Substitutions in a minibinder against small, acid-soluble spore protein N

The target is small, acid-soluble spore protein N from Bacillaceae.

Target sequence: MPYNKNKQQAFQAAQQAYVQLEEAFQQLDEESPDYGHQSKEAHEELNEAEQIIQKAYIVASEHQKRQLDSYSQELAQRKSDLI

Starting binder sequence: SNIIGVEDILPIIWYPTPGVEIDDDELERLIEMLEKIILEAAKKMSMKELREFVRKLISKYLGKFAVKVMVKRRAITKGGTKDEIFFLKLPPLN

The two are predicted to dock like this:
Amino acid sequence: MPYNKNKQQAFQAAQQAYVQLEEAFQQLDEESPDYGHQSKEAHEELNEAEQIIQKAYIVASEHQKRQLDSYSQELAQRKSDLI
Amino acid sequence: SNIIGVEDILPIIWYPTPGVEIDDDELERLIEMLEKIILEAAKKMSMKELREFVRKLISKYLGKFAVKVMVKRRAITKGGTKDEIFFLKLPPLN
Repeated sequence: MPYNKNKQQAFQAAQQAYVQLEEAFQQLDEESPDYGHQSKEAHEELNEAEQIIQKAYIVASEHQKRQLDSYSQELAQRKSDLI
Repeated sequence: SNIIGVEDILPIIWYPTPGVEIDDDELERLIEMLEKIILEAAKKMSMKELREFVRKLISKYLGKFAVKVMVKRRAITKGGTKDEIFFLKLPPLN
């Protein structure tokens, strides 16, 4: 099918964006003088990840949609934790 | 440790798709199988044991690819829940 490669690329981009964000959160340090800047950048990455996930969802397989729903749920939790 | 149980296991496996001639449906089924295996292992292993298990599993089935893996699980403790995460970056074998 001509759309399978676009579907896979979109899904992998969403996975990459989500994992990158989780890596960023693992590195945040409330004790760091750079925390405010790092937190702002993580918030911007979160917004980007949400958009990439939403775009991937449109073309995703049933299995991929279940994964994307999980990513969205985890992002919502992270979003509520940001100040 | 104070872990009583484990839930909400989220394995993420991704790899570059460098003009690969593998069928997308076959690859998706393989990834689903591996995620299920990791999910079941995460219920009964420490994170240290799980990391080594996943490294070997991915090398066995996806060794041709450069693969990145993240596994997140939610540990249940007496004081609440705790997220446990590891990351692996695996170059292709050869």

All structures and binding changes described here are computational predictions, not measurements.

The first design carries K72H and R74M. Binder Lys72 forms salt bridges with target Glu22 and Glu74, and binder Arg74 also pairs with the latter. The design scores far below the starting sequence, which remains the parent sequence. No reliable binding arrangement emerges, plausibly because both acidic residues lose their positive partners.

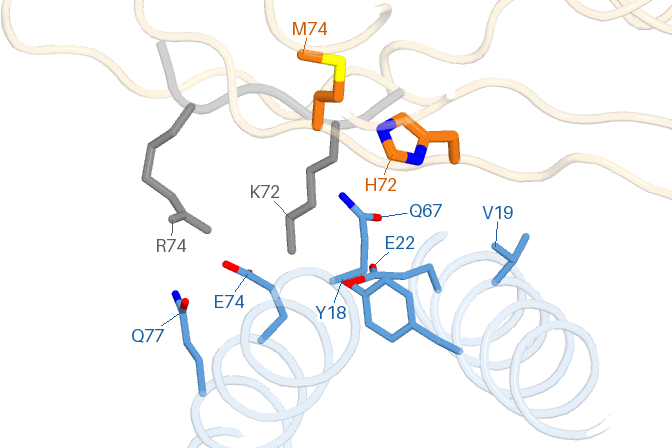
K72H and R74M are overlaid on the parent pose near target Glu22 and Glu74, with old side chains gray, new ones orange and target residues blue. Throughout, dashed lines are the polar contacts of just the one model drawn; the discussion ignores those that don't recur across predictions.

P11D, I13E and R74F replace binder Pro11 and Ile13, which graze target Gln67 and Gln15 respectively, and the salt-bridging Arg74. The combination is predicted to be very harmful. The binder cannot be placed with confidence, perhaps because it gains two acids and loses a base opposite target glutamates.

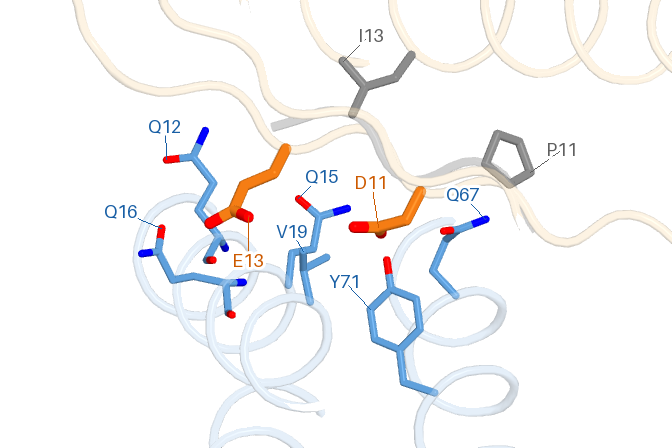
I13E and P11D are overlaid on the parent pose near target Gln15, Val19 and Gln67.

Next come L10I, W14I and D83E. Binder Leu10 rests on target Tyr18 and Tyr71, Trp14 on target Val19, and Asp83 lies near target Glu74. This design scores above the parent sequence and replaces it. The binder shifts: position 10 disengages, Ile9 meets target Tyr71 and Glu74, and Pro11 meets target Tyr18. The Ile14 backbone hydrogen-bonds to target Gln12, while the longer Glu83 forms a salt bridge with target Arg78. Both repacking and polar bonds may contribute, and no single substitution can be credited.

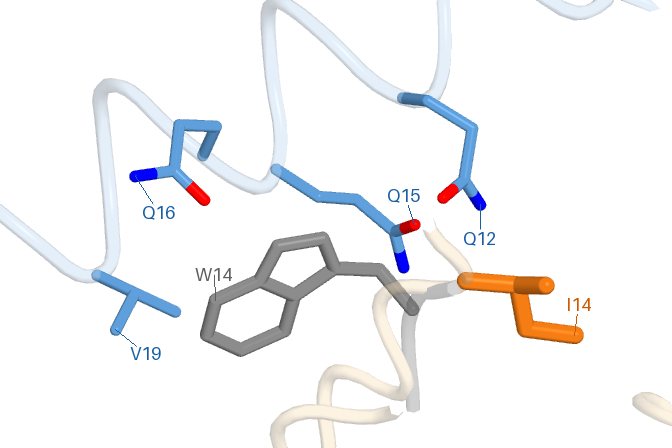
W14I is shown with target Gln12, Gln15, Gln16 and Val19.

D24A, E35R and E83R remove three binder acids. Asp24 brushes target Lys5 and Gln8, Glu35 hydrogen-bonds to target Gln67, and Glu83 pairs with target Arg78. The set is predicted to be harmless but brings no gain and is not kept. Ala24 touches target Tyr3, Arg35 stays against target Gln67, and Arg83 pairs with target Glu74 and Asp81, possibly offsetting repulsion from target Arg78.

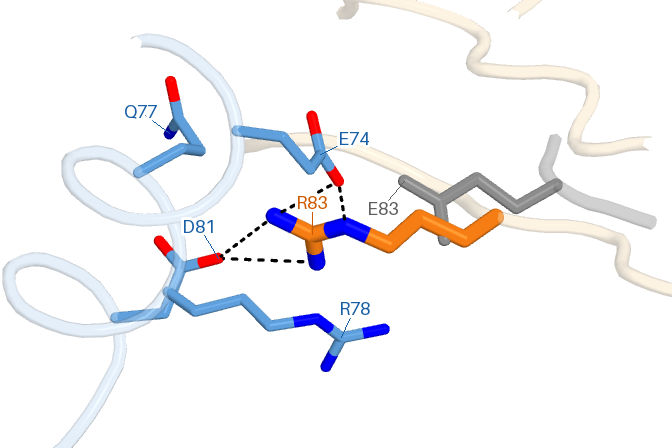
E83R is shown with target Glu74, Arg78 and Asp81.

I9G and I14Y alter the binder loop residue lying against target Tyr71 and Glu74 and the strand residue bonded to target Gln12. The result scores below the parent sequence. Tyr14 gains a hydrogen bond to target Gln16, but Gly9 holds no lasting contact and binder Pro11 leaves target Tyr18, Val19 and Tyr71. The lost nonpolar packing probably outweighs the new bond.

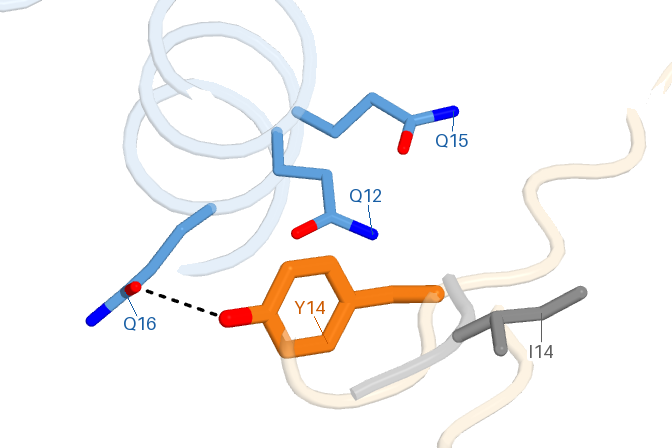
I14Y is shown near target Gln12 and Gln16, with the old binder overlaid on the new pose.

I9R, I14V and E32N change the same two isoleucines plus binder Glu32, a helix residue touching target His63. Together they are predicted to be very harmful. Arg9 hydrogen-bonds to target His63 and Gln67, Val14 only skims target Gln12, and Asn32 disengages. Binder Arg74 also loses its salt bridge. A charged residue at position 9 may be a poor match for the target's tyrosine patch.

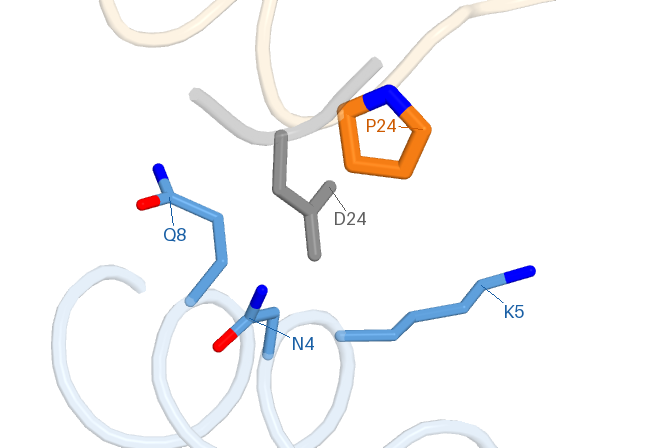
I9R and E32N are shown near target His63 and Gln67, with the old binder overlaid on the new pose.

D24P changes only binder Asp24, in the first helix and in light contact with target Lys5 and Gln8. It scores about level with the parent sequence and is not retained. Pro24 has no persistent partner, suggesting that this peripheral contact contributes little.

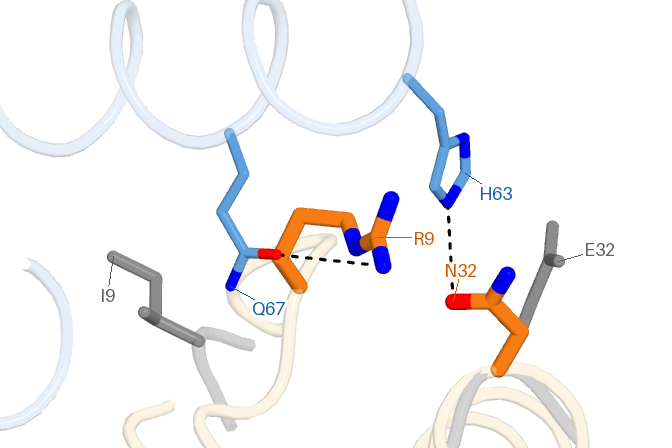
D24P is shown with target Asn4, Lys5 and Gln8.

Another design combines D23K, E83P and F87W. Binder Asp23 has no regular partner, Glu83 pairs with target Arg78, and Phe87 covers target Val19, Glu22, Glu23 and Gln26. It scores far below the parent sequence. Trp87 hydrogen-bonds to target Gln26 but leaves Glu22, and neither Lys23 nor Pro83 engages. Proline removes a salt bridge and may distort the third strand, although the bulkier ring could also be responsible.

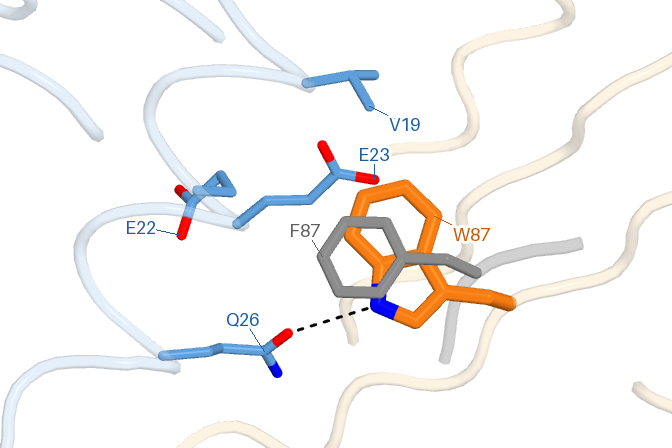
F87W is shown with target Val19, Glu22, Glu23 and Gln26.

I13E, K68W and E83D affect all three binder strands. Ile13 lies against target Gln15, Gln16 and Val19, while Lys68 and Glu83 form salt bridges with target Glu23 and Arg78 respectively. These substitutions are predicted to be very harmful. No dependable pose results, so the cause is uncertain, but burying a charge beside target Val19 and losing the lysine's pairing could both be costly.

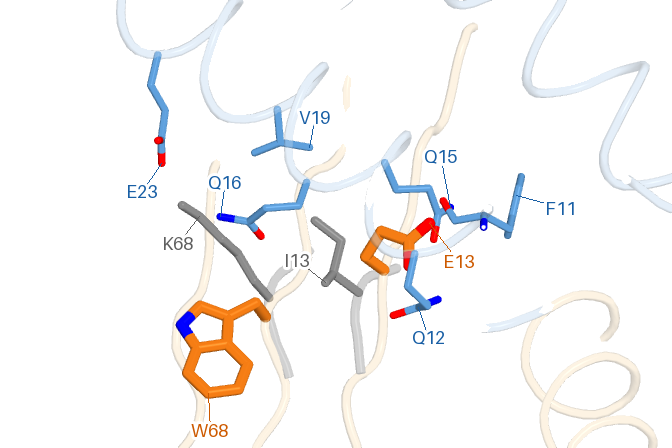
I13E and K68W are overlaid on the parent pose near target Gln15, Val19 and Glu23.

K68E, M70L and I76R all fall in the binder's second strand. Lys68 pairs with target Glu23, Met70 contacts target Tyr18, Val19 and Glu22, and Ile76 has no stable contact. The design scores roughly even with the parent sequence, which stays. Glu68 now faces a like charge, Leu70 keeps target Val19 and Glu22, and Arg76 remains free. A shift that brings binder Ile10 onto target Glu74 may compensate, but the contacts do not clearly explain the tolerance.

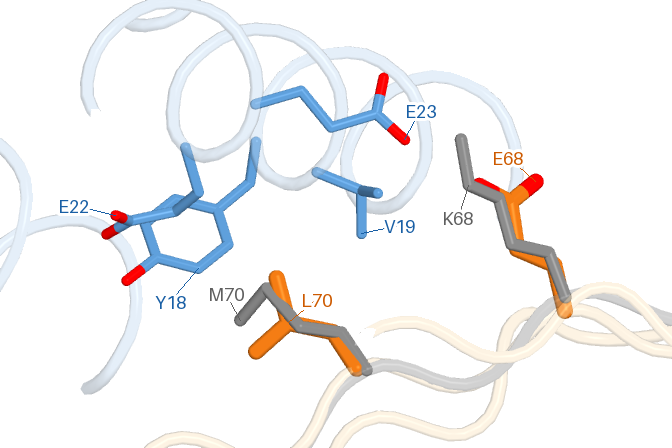
M70L and K68E are shown with target Tyr18, Val19, Glu22 and Glu23.

D23L and K72Y replace the binder's unengaged Asp23 and the lysine bridging target Glu22 and Glu74. The pair is predicted to be harmful. Leu23 stays off the target, Tyr72 merely leans on target Glu74, and the binder shifts. A neutral ring presumably cannot replace a positive charge between two acids.

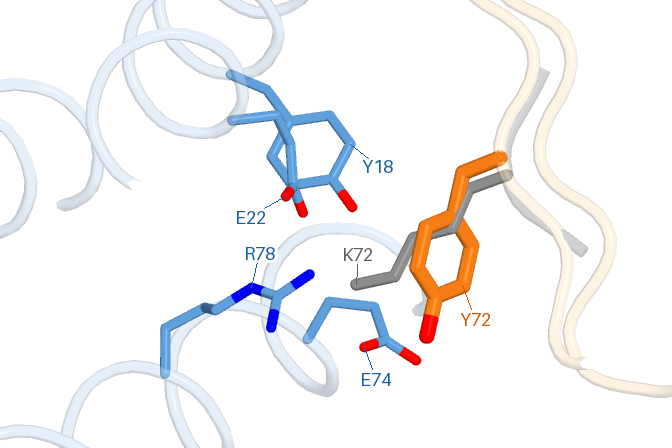
K72Y is shown with target Glu22, Glu74 and Arg78.

With Y15Q and M70L, the binder changes at Tyr15, which touches target Gln16, and Met70, which spans target Tyr18, Val19 and Glu22. The score falls below that of the parent sequence. Leu70 keeps all three partners, whereas Gln15 scarcely reaches target Gln16 and binder Glu35 loses its hydrogen bond. The missing aromatic ring is the likelier cause, though it is not tested alone.

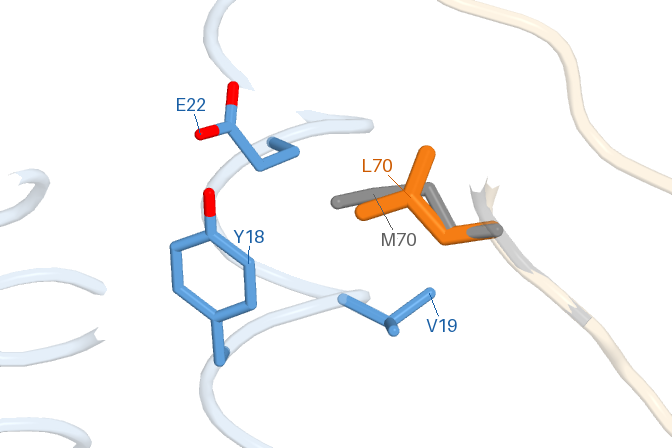
M70L is shown with target Tyr18, Val19 and Glu22.

I9L reshapes the binder side chain resting on target Tyr71 and Glu74. It is predicted to be harmless, with no advantage, and is not carried forward. Leu9 keeps both contacts and adds target Tyr18, while binder Ile14 loses its backbone bond. Either aliphatic residue seems to suit this patch.

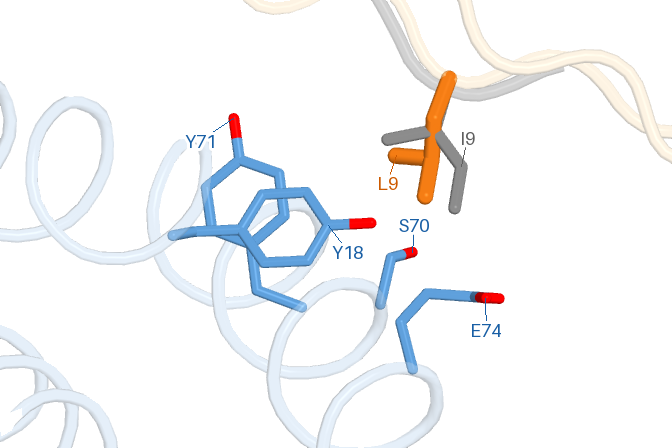
I9L is shown with target Tyr18, Tyr71 and Glu74.

M70H replaces the binder methionine lying across target Tyr18, Val19 and Glu22. This design scores below the parent sequence. His70 loses target Tyr18, and binder Lys68 and Phe87 each lose some packing. A rigid, polar ring probably fits this surface less well than a flexible, nonpolar chain.

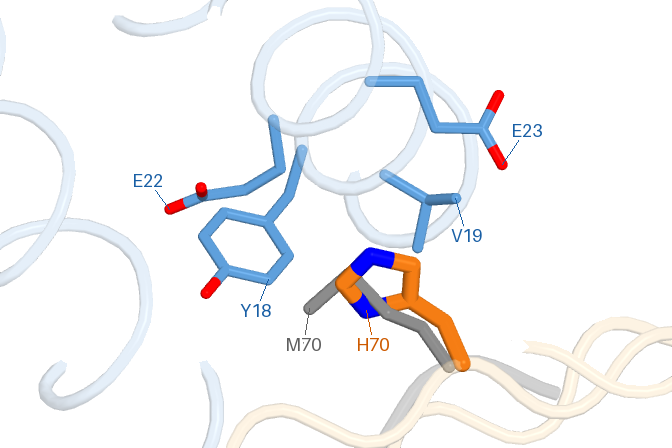
M70H is shown with target Tyr18, Val19 and Glu22.

I31S and E35K sit in the binder's first helix, where Ile31 has no lasting target contact and Glu35 hydrogen-bonds to target Gln67. The pair is predicted to be helpful, and both enter the parent sequence. Ser31 remains unengaged and Lys35 only grazes target Gln67, which now bonds to binder Glu32. This small exchange does not readily explain the gain.

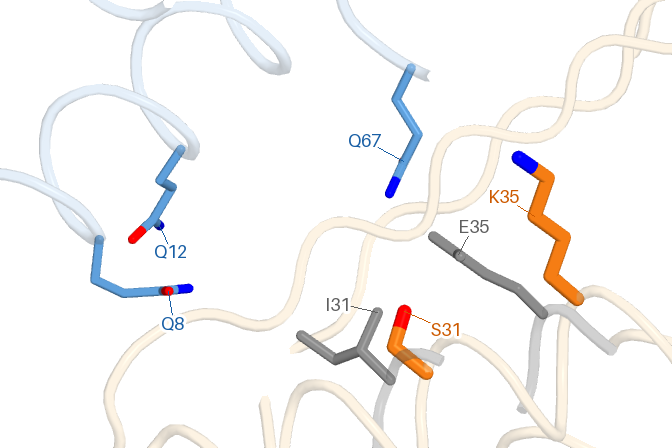
E35K and I31S are shown with target Gln8, Gln12 and Gln67.

F87R changes the binder ring covering target Val19, Glu22, Glu23 and Gln26. It scores far below the parent sequence. Arg87 forms a salt bridge with target Glu23 but leaves the other three, and binder Lys68 loses its own bridge to that glutamate. Broad packing appears to matter more here than a competing charge pair.

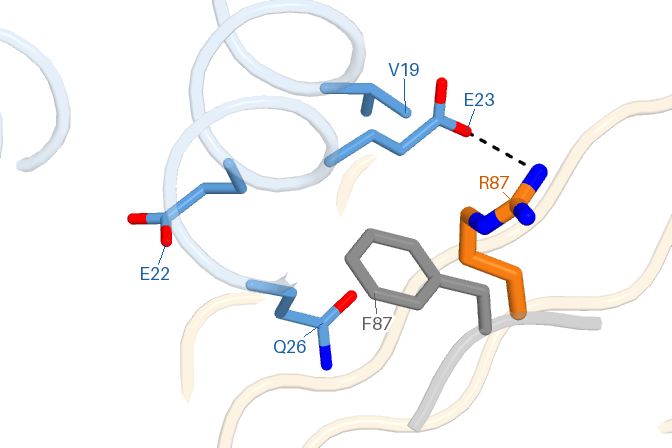
F87R is shown with target Val19, Glu22, Glu23 and Gln26.

D8P alters a binder loop residue with no consistent target partner. The design scores above the parent sequence and takes its place. Pro8 is also unengaged, but binder Ile9, Pro11 and Ile13 gain contacts with target Tyr18, Gln15 and Gln16 respectively, and binder Glu7 and Glu83 no longer crowd target Glu74. Proline may stiffen the loop in a useful shape while removing negative charge.

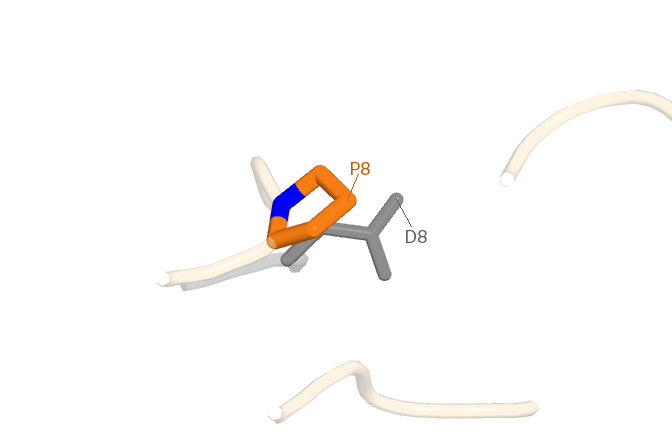
D8P is shown with no target residue close enough to draw.

I12P, E83Q and F87L replace binder Ile12, whose backbone bonds to target Gln15, Glu83, paired with target Arg78, and the broadly packed Phe87. They are predicted to be very harmful. The pose moves, Pro12 disengages, Gln83 keeps a hydrogen bond to target Arg78, and Leu87 touches only target Glu23. Proline's missing amide hydrogen, the lost charge and the smaller side chain could each contribute.

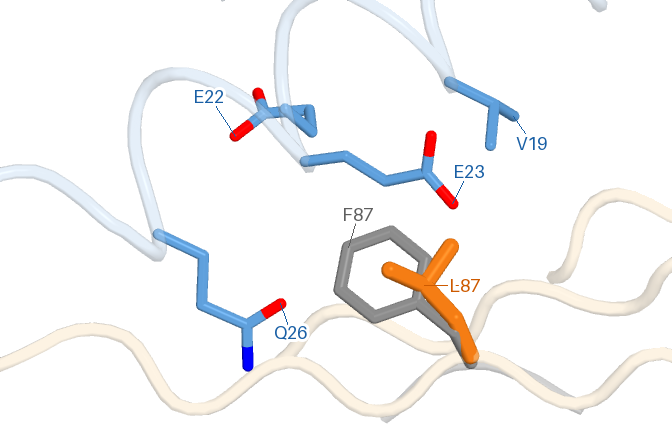
F87L is shown with target Val19, Glu22, Glu23 and Gln26.

The best design carries D8P, L10I, W14I, I31S, E35K and D83E. It scores far above the start, and its interface is predicted with confidence.

Final binder sequence: SNIIGVEPIIPIIIYPTPGVEIDDDELERLSEMLKKIILEAAKKMSMKELREFVRKLISKYLGKFAVKVMVKRRAITKGGTKEEIFFLKLPPLN

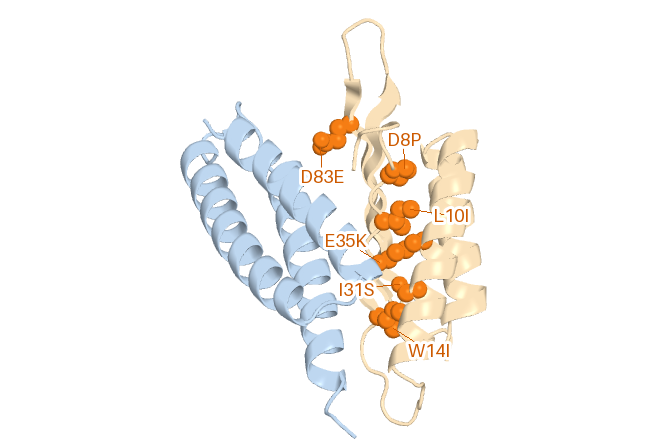
The final complex has the target in pale blue and the binder in pale orange, with side chains that differ from the start as orange spheres.

The predictions favor nonpolar coverage of target Tyr18, Val19 and Tyr71. The binder supplies it through isoleucine or leucine at position 9, Pro11, Ile13, methionine or possibly leucine at 70, and Phe87, with Pro8 perhaps steadying the loop. Around this patch, binder Lys72 and Arg74 offer positive charge to target Glu22 and Glu74, and binder Glu83 pairs with target Arg78. The bridge from binder Lys68 to target Glu23 seems more dispensable. The binder backbone at 12 and 14 bonds to target Gln15 and Gln12, and binder Glu32 and Lys35 bond to target Gln67.

The clearest things to avoid are arginine at binder position 87 and histidine at 70, each tested alone. Combined substitutions also argue against removing the positive charges at 72 and 74, glycine or arginine at 9, glutamate at 13, glutamine at 15, and proline at strand positions 12 and 83.